The target is a helix-turn-helix transcriptional regulator from Atopobiaceae.

Target sequence: MLHAMQIIPDVARTHVCTQVEVDMRSMLKVRLFEADMSQKELAERVGVSKDTVWRWTTDEGVGSMTLRRAVEVSEVLGCDVDGQFGLFRR

Starting nanobody, numbered sequentially along its chain: QVQLQESGGGLVQAGSSLRLACAATGSSISDYSMGWYRQAPGKQRGMVAIITSGGGTMYADSVKGRFTISRDNAKNTVYLQMNSLKPEDTATYYCHALLSYRGRVRGRYIQYWGQGTQVTVSS

The two are predicted to dock like this:
């Protein structure tokens, strides 16, 4: 059946594609630097631990930021949530 | 209002140096974080170098040690000294001004962009 044959090849190609890591790059250090704001000050203004902010500055940890936190951080820093002046890049 | 005009781009051989300048008019840039960004065809505009109003600097890893950003507030101008240029540095270079919102914000930023200057590095 054509549907089953297309599903099988597409699944195989999808599995190959899902093995390619989708890198997310944190831009939070850049935004902090532009705003002349320390990680400690951001943590205080948003109401999270310094370790949480530090995690958001890493490529491995920026994806743990919830949408609500991303909006709060962008408002404090005066940047966008995403895009060229956002908190992360793909 | 701030208007930014870049200059100093051109076609050069690999290993050469160029100095870009960004002249600002309309308002003083002394309170702004200034920066250089670049964009090659088909790519997103990426940060190259930033200099804060206080003089602190940050560089993209790919240019660290080769490029130097500086500012001259008396001339209302920002510079990018680019040494040891590589073909990978080929891009349109844009000047950027960002008003720092530390302690003074209605929740938003003010930013300005220049029109860009082309830098082409041939091997």
């Amino acid at each position: 059946m054509l549907h089953a044959m297309q599903i099988i090849p597409d699944v195989a190609r999808t599995h190959v594609c899902t093995q390619v890591e989708v890198d997310m790059r944190s831009m939070l250090k850049v935004r902090l630097f532009e705003a002349d704001m320390s990680q400690k000050e951001l943590a205080e203004r948003v109401g999270v631990s310094k370790d949480t902010v530090w995690r958001w500055t890493t490529d491995e940890g920026v994806g743990s930021m919830t949408l609500r936190r991303a909006v709060e951080v962008s408002e404090v820093l005066g940047c966008d949530v995403d895009g060229q002046f956002g908190l992360f890049r793909r | 209002q701030v208007q930014l005009q870049e200059s100093g781009g051109g076609l050069v051989q690999a290993g050469s140096s160029l100095r870009l300048a960004c002249a600002a008019t309309g308002s003083s840039i002394s309170d702004y974080s200034m920066g250089w960004y670049r964009q090659a065809p088909g790519k997103q505009r990426g940060m190259v170098a930033i200099i804060t109003s206080g003089g602190g600097t940050m560089y993209a890893d790919s240019v660290k040690g080769r490029f130097t950003i500086s500012r001259d507030n008396a001339k209302n101008t920002v510079y990018l000294q680019m040494n040891s240029l590589k073909p990978e540095d080929t891009a349109t270079y844009y000047c950027h001004a960002l008003l720092s919102y530390r302690g003074r914000v209605r929740g938003r930023y003010i930013q300005y962009w220049g029109q860009g200057t082309q830098v082409t590095v041939s091997s």

All structures and outcomes here are computational predictions, and none comes from an assay.

## Variant 1: CDR1 and CDR3

Ser33→Asp/Ser100→Tyr would impair recognition of the target. True? True, predicted recognition is far poorer than for the starting design, which remains the reference.

Binder Ser33 hydrogen-bonds to the backbone of target Glu34, while Ser100 has no steady partner. The variant finds no reliable binding position. Aspartate may be repelled by the glutamate, or tyrosine may be too bulky; the pair leaves this unresolved.

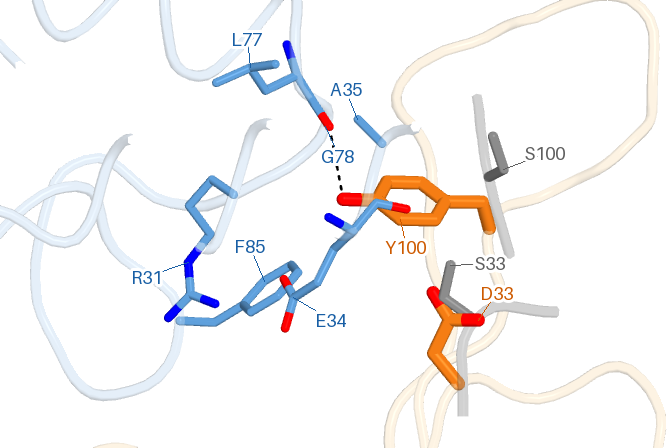
Ser33→Asp/Ser100→Tyr near target Arg31, Glu34 and Ala35, with old side chains gray, new ones orange and target residues blue. Only one of the repeated predictions is pictured each time, with dashes for its possible hydrogen bonds; the discussion ignores those that don't recur across predictions.

## Variant 2: two CDR3 positions

Would Gly103→Tyr/Tyr109→Lys bind better or worse than the reference? Better, by prediction, and both mutations carry forward.

Gly103 grazes target Arg45, and its replacement has no steady contact. Tyr109 lies against target Gly78, Cys79 and Asp80, hydrogen-bonding to the last; lysine keeps only Gly78. The binder shifts, and its Ser53 gains a hydrogen bond to target Asp36. Repositioning may explain the gain, but neither mutation can be credited alone.

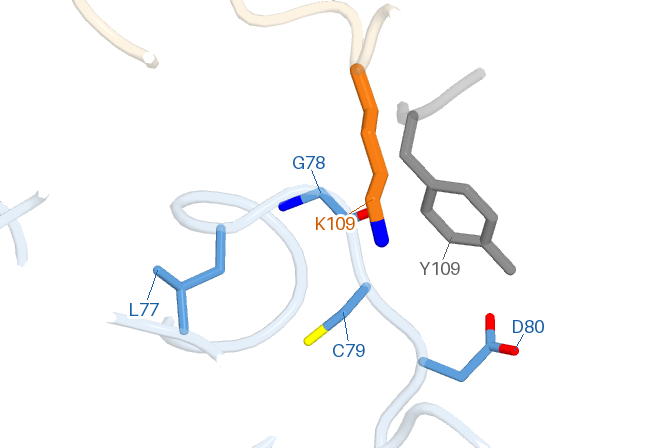
Tyr109→Lys beside target Leu77, Gly78, Cys79 and Asp80.

## Variant 3: CDR3 neighbours

Can Ser100→Ala/Tyr101→Trp out-bind the reference? Yes, it is predicted to, and it becomes the new reference.

Position 100 only brushes target Ala35 and Asp36 either way. Tryptophan keeps tyrosine's backbone hydrogen bond with target Ala35, its packing on Met37 and its hydrogen bond to Glu41. It adds packing on target Ala35, Glu41 and Arg45, and trades packing on Asp36 for a hydrogen bond to that residue's backbone. The larger ring plausibly covers this patch better, though alanine may contribute.

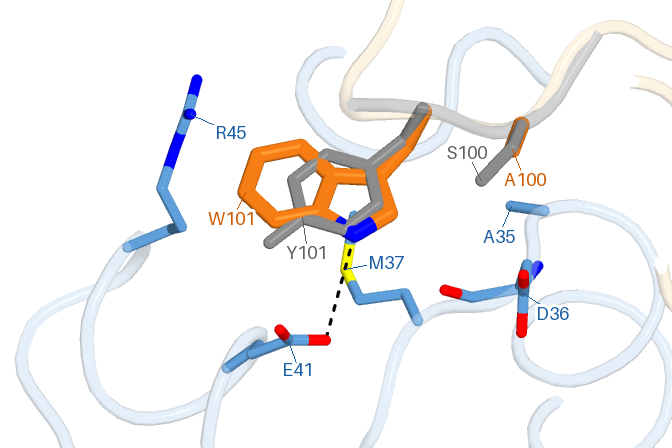
Ser100→Ala/Tyr101→Trp with target Ala35, Asp36, Met37, Glu41 and Arg45.

## Variant 4: position 100

Does Ala100→Ile hold onto the target as well as before? No, its predicted hold is weaker, so alanine stays.

Isoleucine presses on target Asp36, which alanine hardly reaches, while binder Thr52 loses contact with that same residue. A branched hydrocarbon is probably a poor neighbour for this charged loop residue.

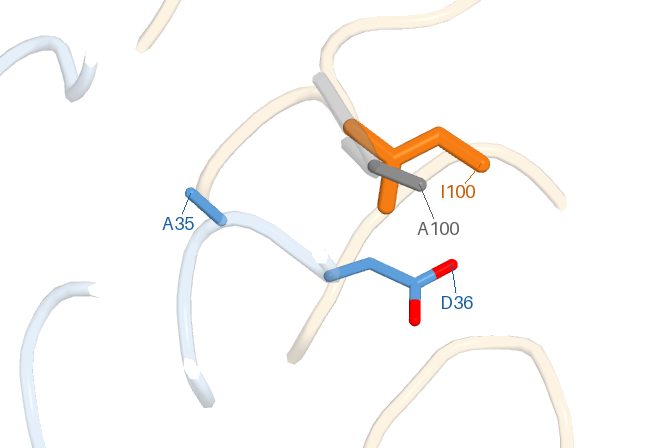
Ala100→Ile beside target Ala35 and Asp36.

## Variant 5: position 104

Arg104→Lys would impair recognition. True? True, modelled recognition declines, and arginine stays.

Both CDR3 side chains are positive and hydrogen-bond to the backbone of target Leu77, so the contacts do not explain the loss. Arginine's flat, branched tip may suit backbone oxygens better than lysine's amine.

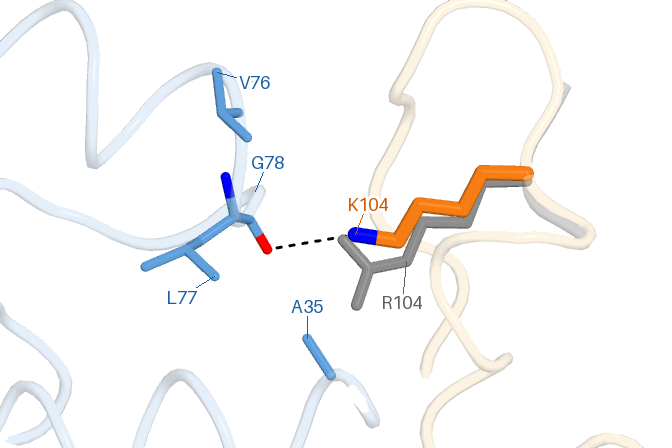
Arg104→Lys near target Ala35, Val76, Leu77 and Gly78.

## Variant 6: position 56

Would Gly56→Ile bind better or worse? It is expected to bind worse than the reference and is dropped.

In CDR2, glycine skims target Phe33, whereas isoleucine packs against it. The added contact does not pay off, perhaps because the loop needs glycine's backbone freedom.

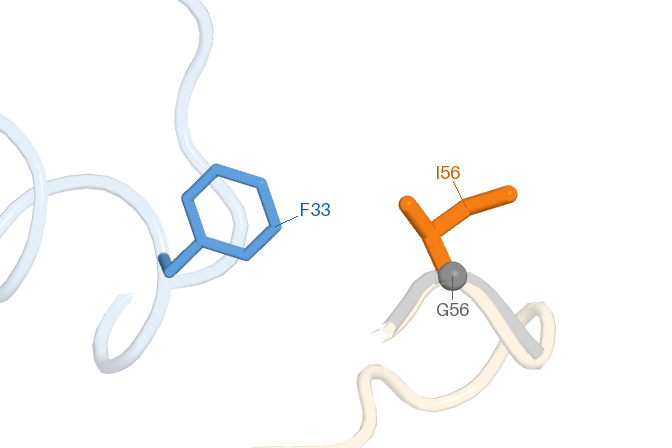
Gly56→Ile beside target Phe33.

## Variant 7: CDR2 and CDR3

Can Ile50→Arg/Trp101→Tyr out-bind the reference? No, the prediction falls far short, and both mutations are discarded.

Ile50 rests on target Phe33 and Glu34, and Trp101 spans the patch around target Met37. With both replaced, no dependable complex emerges. Earlier designs dock with Tyr101, so suspicion falls on placing a long, charged arginine at a packing position, though it is not tested alone.

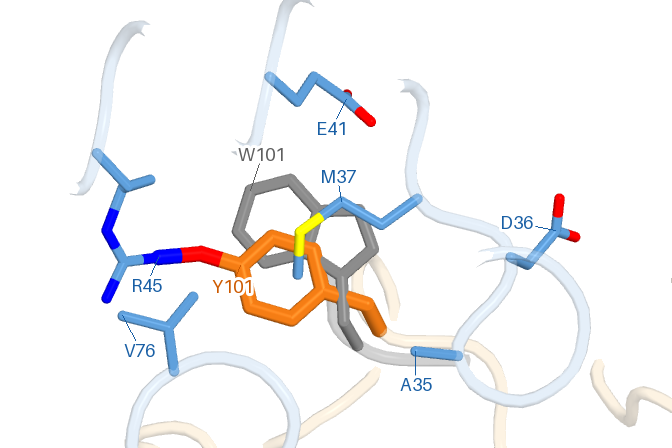
Trp101→Tyr with target Ala35, Asp36, Met37, Glu41, Arg45 and Val76.

## Variant 8: position 58

Does Met58→Gly hold on as well as before? No, its computed hold is far weaker, and methionine stays.

Met58, in CDR2, covers Val30 and Phe33 on a target helix. Glycine has no side chain to offer them, and the binder no longer settles convincingly. This hydrophobic contact appears to be an anchor.

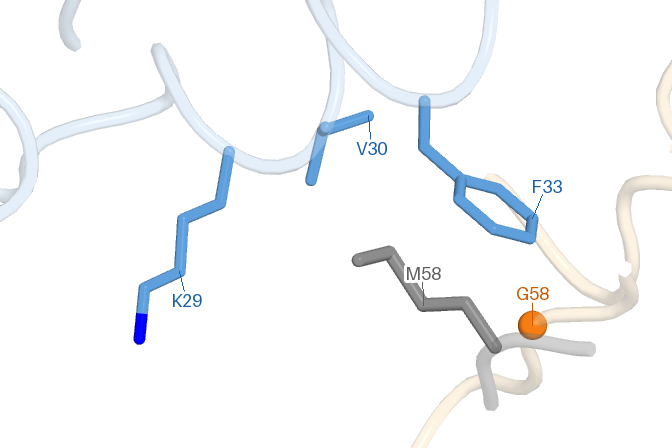
Met58→Gly facing target Lys29, Val30 and Phe33.

## Variant 9: positions 50 and 104

Ile50→Val/Arg104→Val would impair recognition. True? True, predicted recognition weakens, and the reference stands.

The shorter Val50 still packs on target Phe33 and Glu34. Val104 loses arginine's hydrogen bond to the target Leu77 backbone and finds no steady substitute, and binder Trp101 stops packing on target Ala35. The missing bond is a plausible cause, but either mutation could matter.

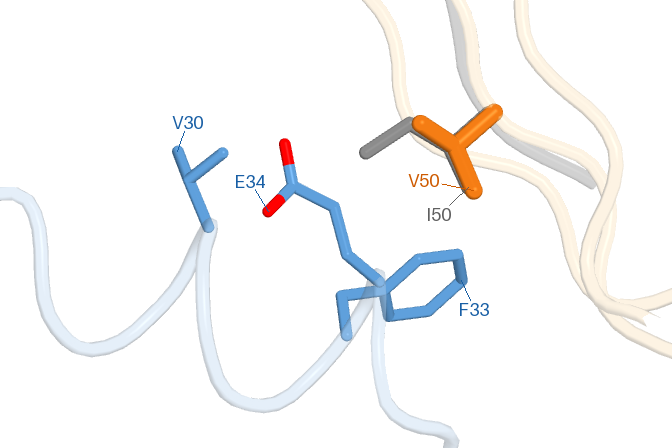
Ile50→Val beside target Val30, Phe33 and Glu34.

## Variant 10: two CDR2 positions

Would Thr52→Asn/Met58→Thr bind better or worse? Far worse than the reference in the model, so neither is kept.

Asn52 preserves threonine's packing on target Phe33 and Asp36 and adds a hydrogen bond to Asp36. Thr58 touches target Phe33 but, unlike methionine, misses Val30. Given the glycine result at 58, lost hydrophobic coverage probably outweighs the new bond.

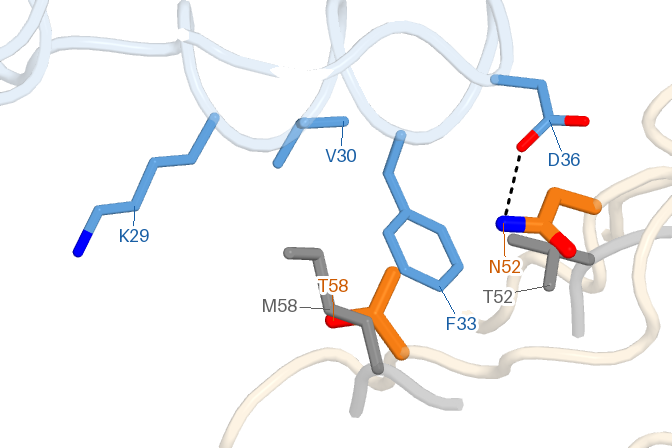
Thr52→Asn/Met58→Thr with target Lys29, Val30, Phe33 and Asp36.

## Variant 11: a ring at 56

Can Gly56→Tyr out-bind the reference? No, it falls short in the prediction, and glycine remains.

Two aromatic rings might stack, but tyrosine, like glycine, only grazes target Phe33. As with isoleucine, the cost may lie in constraining the CDR2 backbone.

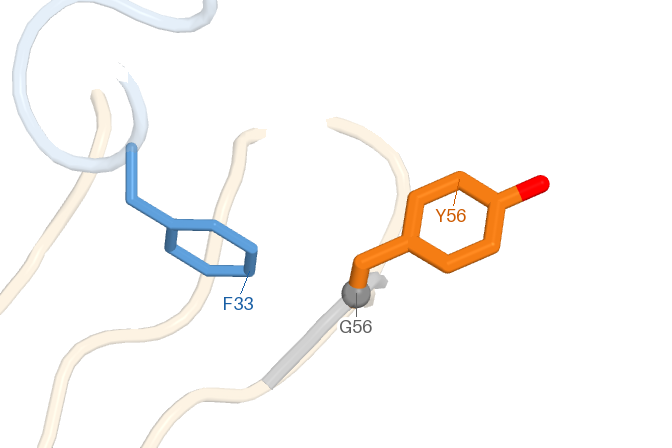
Gly56→Tyr near target Phe33.

## Variant 12: positions 101 and 104

Does Trp101→Pro/Arg104→Ser hold on as well as before? No, it is modelled to hold less well and is set aside.

Proline packs on target Ala35 and Leu77 but gives up tryptophan's hydrogen bonds and its contacts with target Met37, Glu41 and Arg45. It has no backbone NH to donate. Serine loses arginine's bond to the target Leu77 backbone. Both losses could contribute.

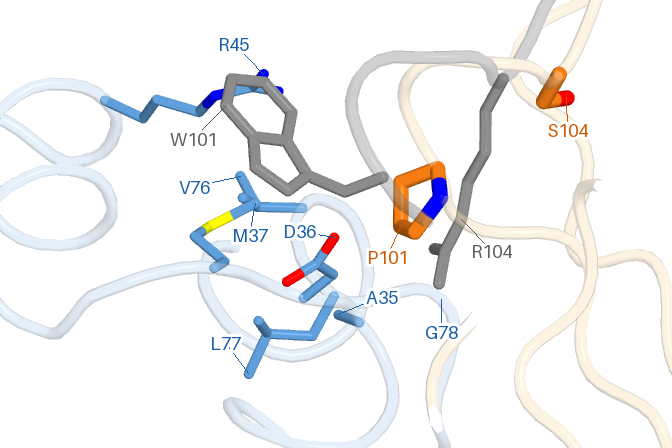
Trp101→Pro/Arg104→Ser with target Ala35, Asp36, Met37, Arg45 and Leu77.

## Variant 13: position 111

Gln111→His would impair recognition. True? Not true; predicted recognition improves, and this variant becomes the reference.

Gln111, in CDR3, has no steady partner, while histidine lightly touches target Gly78. Binder Ile110 now packs on that glycine, and Lys109 loses a hydrogen bond to its backbone. CDR3 may sit more comfortably against this target loop, although such small changes do not clearly explain the gain.

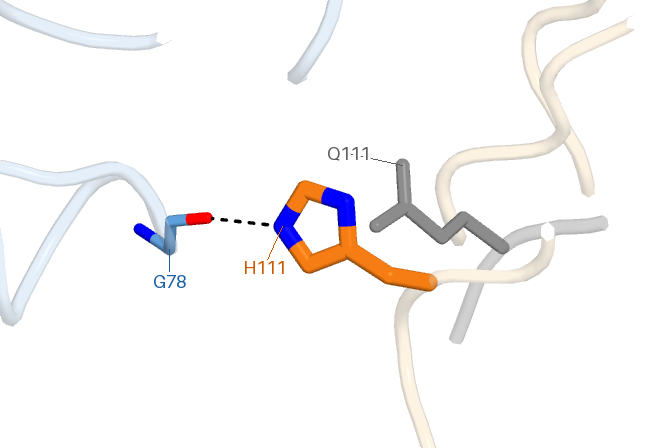
Gln111→His beside target Gly78.

## Variant 14: positions 52 and 101

Would Thr52→Leu/Trp101→Leu bind better or worse? Worse, by computation, so the reference is unchanged.

Leu52 extends threonine's contact with target Phe33 to Glu34 and Asp36. Leu101 makes only glancing contacts, losing tryptophan's backbone bond with target Ala35 and its packing on Met37 and Arg45. Binder Arg102 also loses its salt bridge to target Asp36. Removing the ring may loosen CDR3, though Leu52 could share the blame.

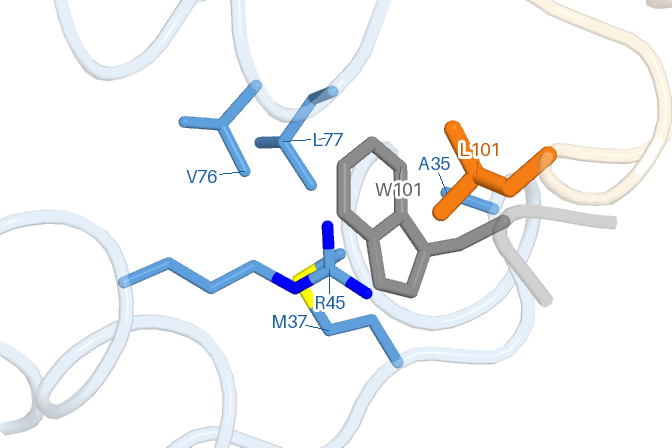
Trp101→Leu with target Ala35, Met37, Arg45, Val76 and Leu77.

## Variant 15: a charge at 58

Can Met58→Asp out-bind the reference? No, its predicted binding is far weaker, and it is rejected.

Aspartate retains contact with target Phe33 but loses Val30, and it brings a charge to a hydrophobic patch. Together with glycine and threonine, it suggests that this position needs a long, nonpolar side chain.

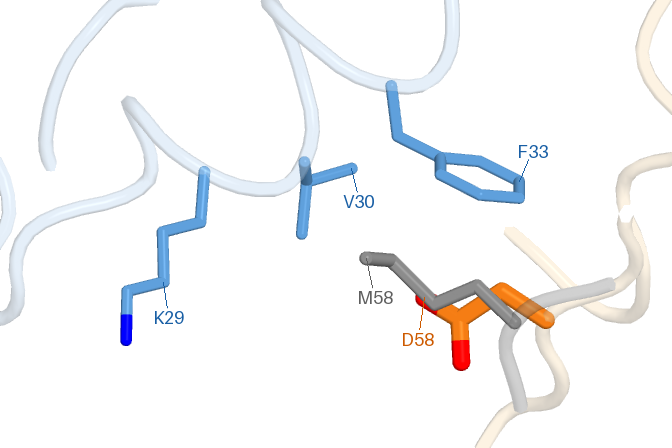
Met58→Asp facing target Lys29, Val30 and Phe33.

## Variant 16: position 56 with His111

Does Gly56→Tyr hold on as well as the reference now that His111 is present? No, the expected hold is again weaker, and glycine is retained.

Tyrosine still makes no more than glycine's faint contact with target Phe33. The repeat supports a local preference for glycine.

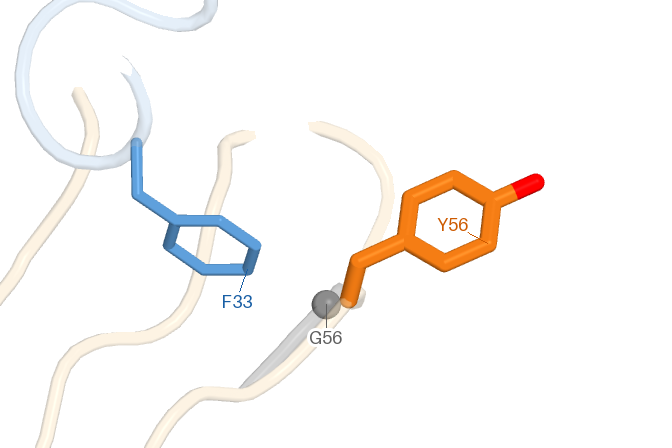
Gly56→Tyr alongside target Phe33.

## Variant 17: leucine at 104

Arg104→Leu would impair recognition. True? True, modelled recognition falls sharply, so arginine stays.

In this reference, arginine hydrogen-bonds to the backbones of target Val76 and Leu77, at the end of a helix. Leucine cannot make those bonds and merely brushes target Gly78. Helix ends expose backbone oxygens, which likely favor a long, positive donor. The earlier lysine result suggests that charge alone is not enough.

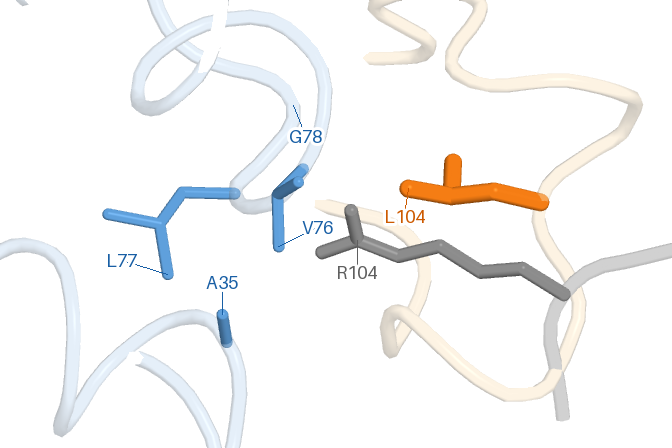
Arg104→Leu near target Ala35, Val76, Leu77 and Gly78.

## Variant 18: position 98

Would Leu98→Gln bind better or worse? Better than the reference, by prediction, and the mutation is kept.

Leucine, in CDR3, packs on target Glu34 and Ala35. Glutamine keeps the Glu34 contact and hydrogen-bonds to the target Leu77 backbone, a bond that binder Arg104 gives up. Binder Ser33 and Ser53 gain hydrogen bonds to the target Phe33 backbone and Asp36, respectively. An amide seems to suit this partly polar spot because it can both pack and donate.

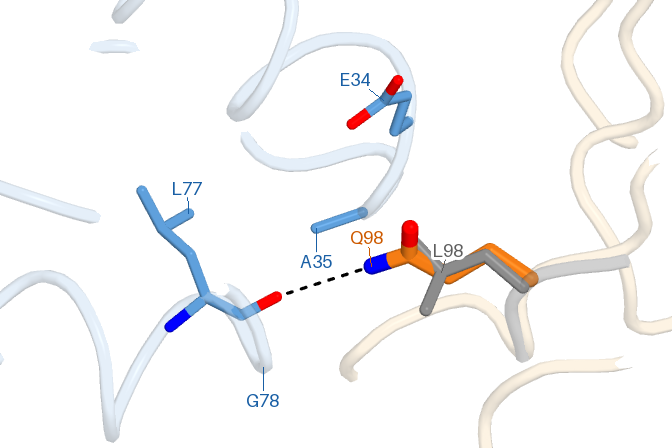
Leu98→Gln with target Glu34, Ala35, Leu77 and Gly78.

## What the predictions favor

The best design carries Leu98→Gln/Ser100→Ala/Tyr101→Trp/Gly103→Tyr/Tyr109→Lys/Gln111→His. It has a confidently modelled interface and is predicted to bind far better than the start.

Final sequence: QVQLQESGGGLVQAGSSLRLACAATGSSISDYSMGWYRQAPGKQRGMVAIITSGGGTMYADSVKGRFTISRDNAKNTVYLQMNSLKPEDTATYYCHAQLAWRYRVRGRKIHYWGQGTQVTVSS

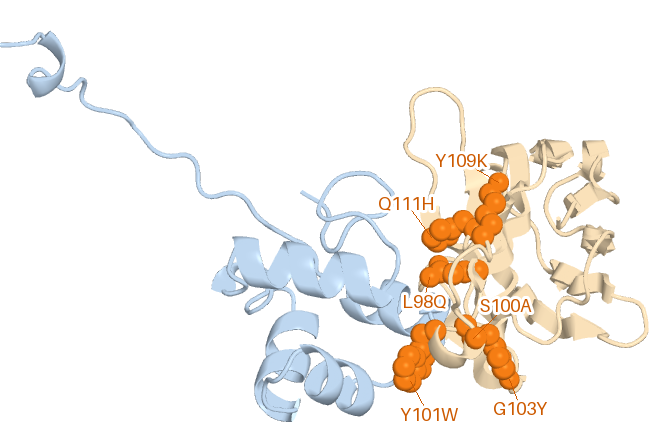
The final complex, with the target pale blue, the binder pale orange and side chains that differ from the start as orange spheres.

Around target Val30 and Phe33, the predictions favor hydrophobic coverage, above all from binder Met58, supported by Met47, Ile50 and Thr52. Target Glu34 and Asp36 take polar partners: binder Ser33, Tyr37 and Ser53 supply hydrogen bonds, and Arg102 a salt bridge. Across target Ala35, Met37, Glu41 and Arg45, the favored residue is a large aromatic that can also hydrogen-bond, binder Trp101.

The target backbone from Glu75 to Gly78 suits hydrogen-bond donors, supplied by binder Arg104, Gln98 and His111. Framework residues Gln44, Arg45 and Trp113 complete the interface around target Gln84, Phe85 and Arg89, though no variant tests them.

The predictions argue against short or charged residues at binder position 58, against replacing Arg104 or Trp101, and against bulk at 56 or 100, where extra contact with the target comes with weaker modelled binding.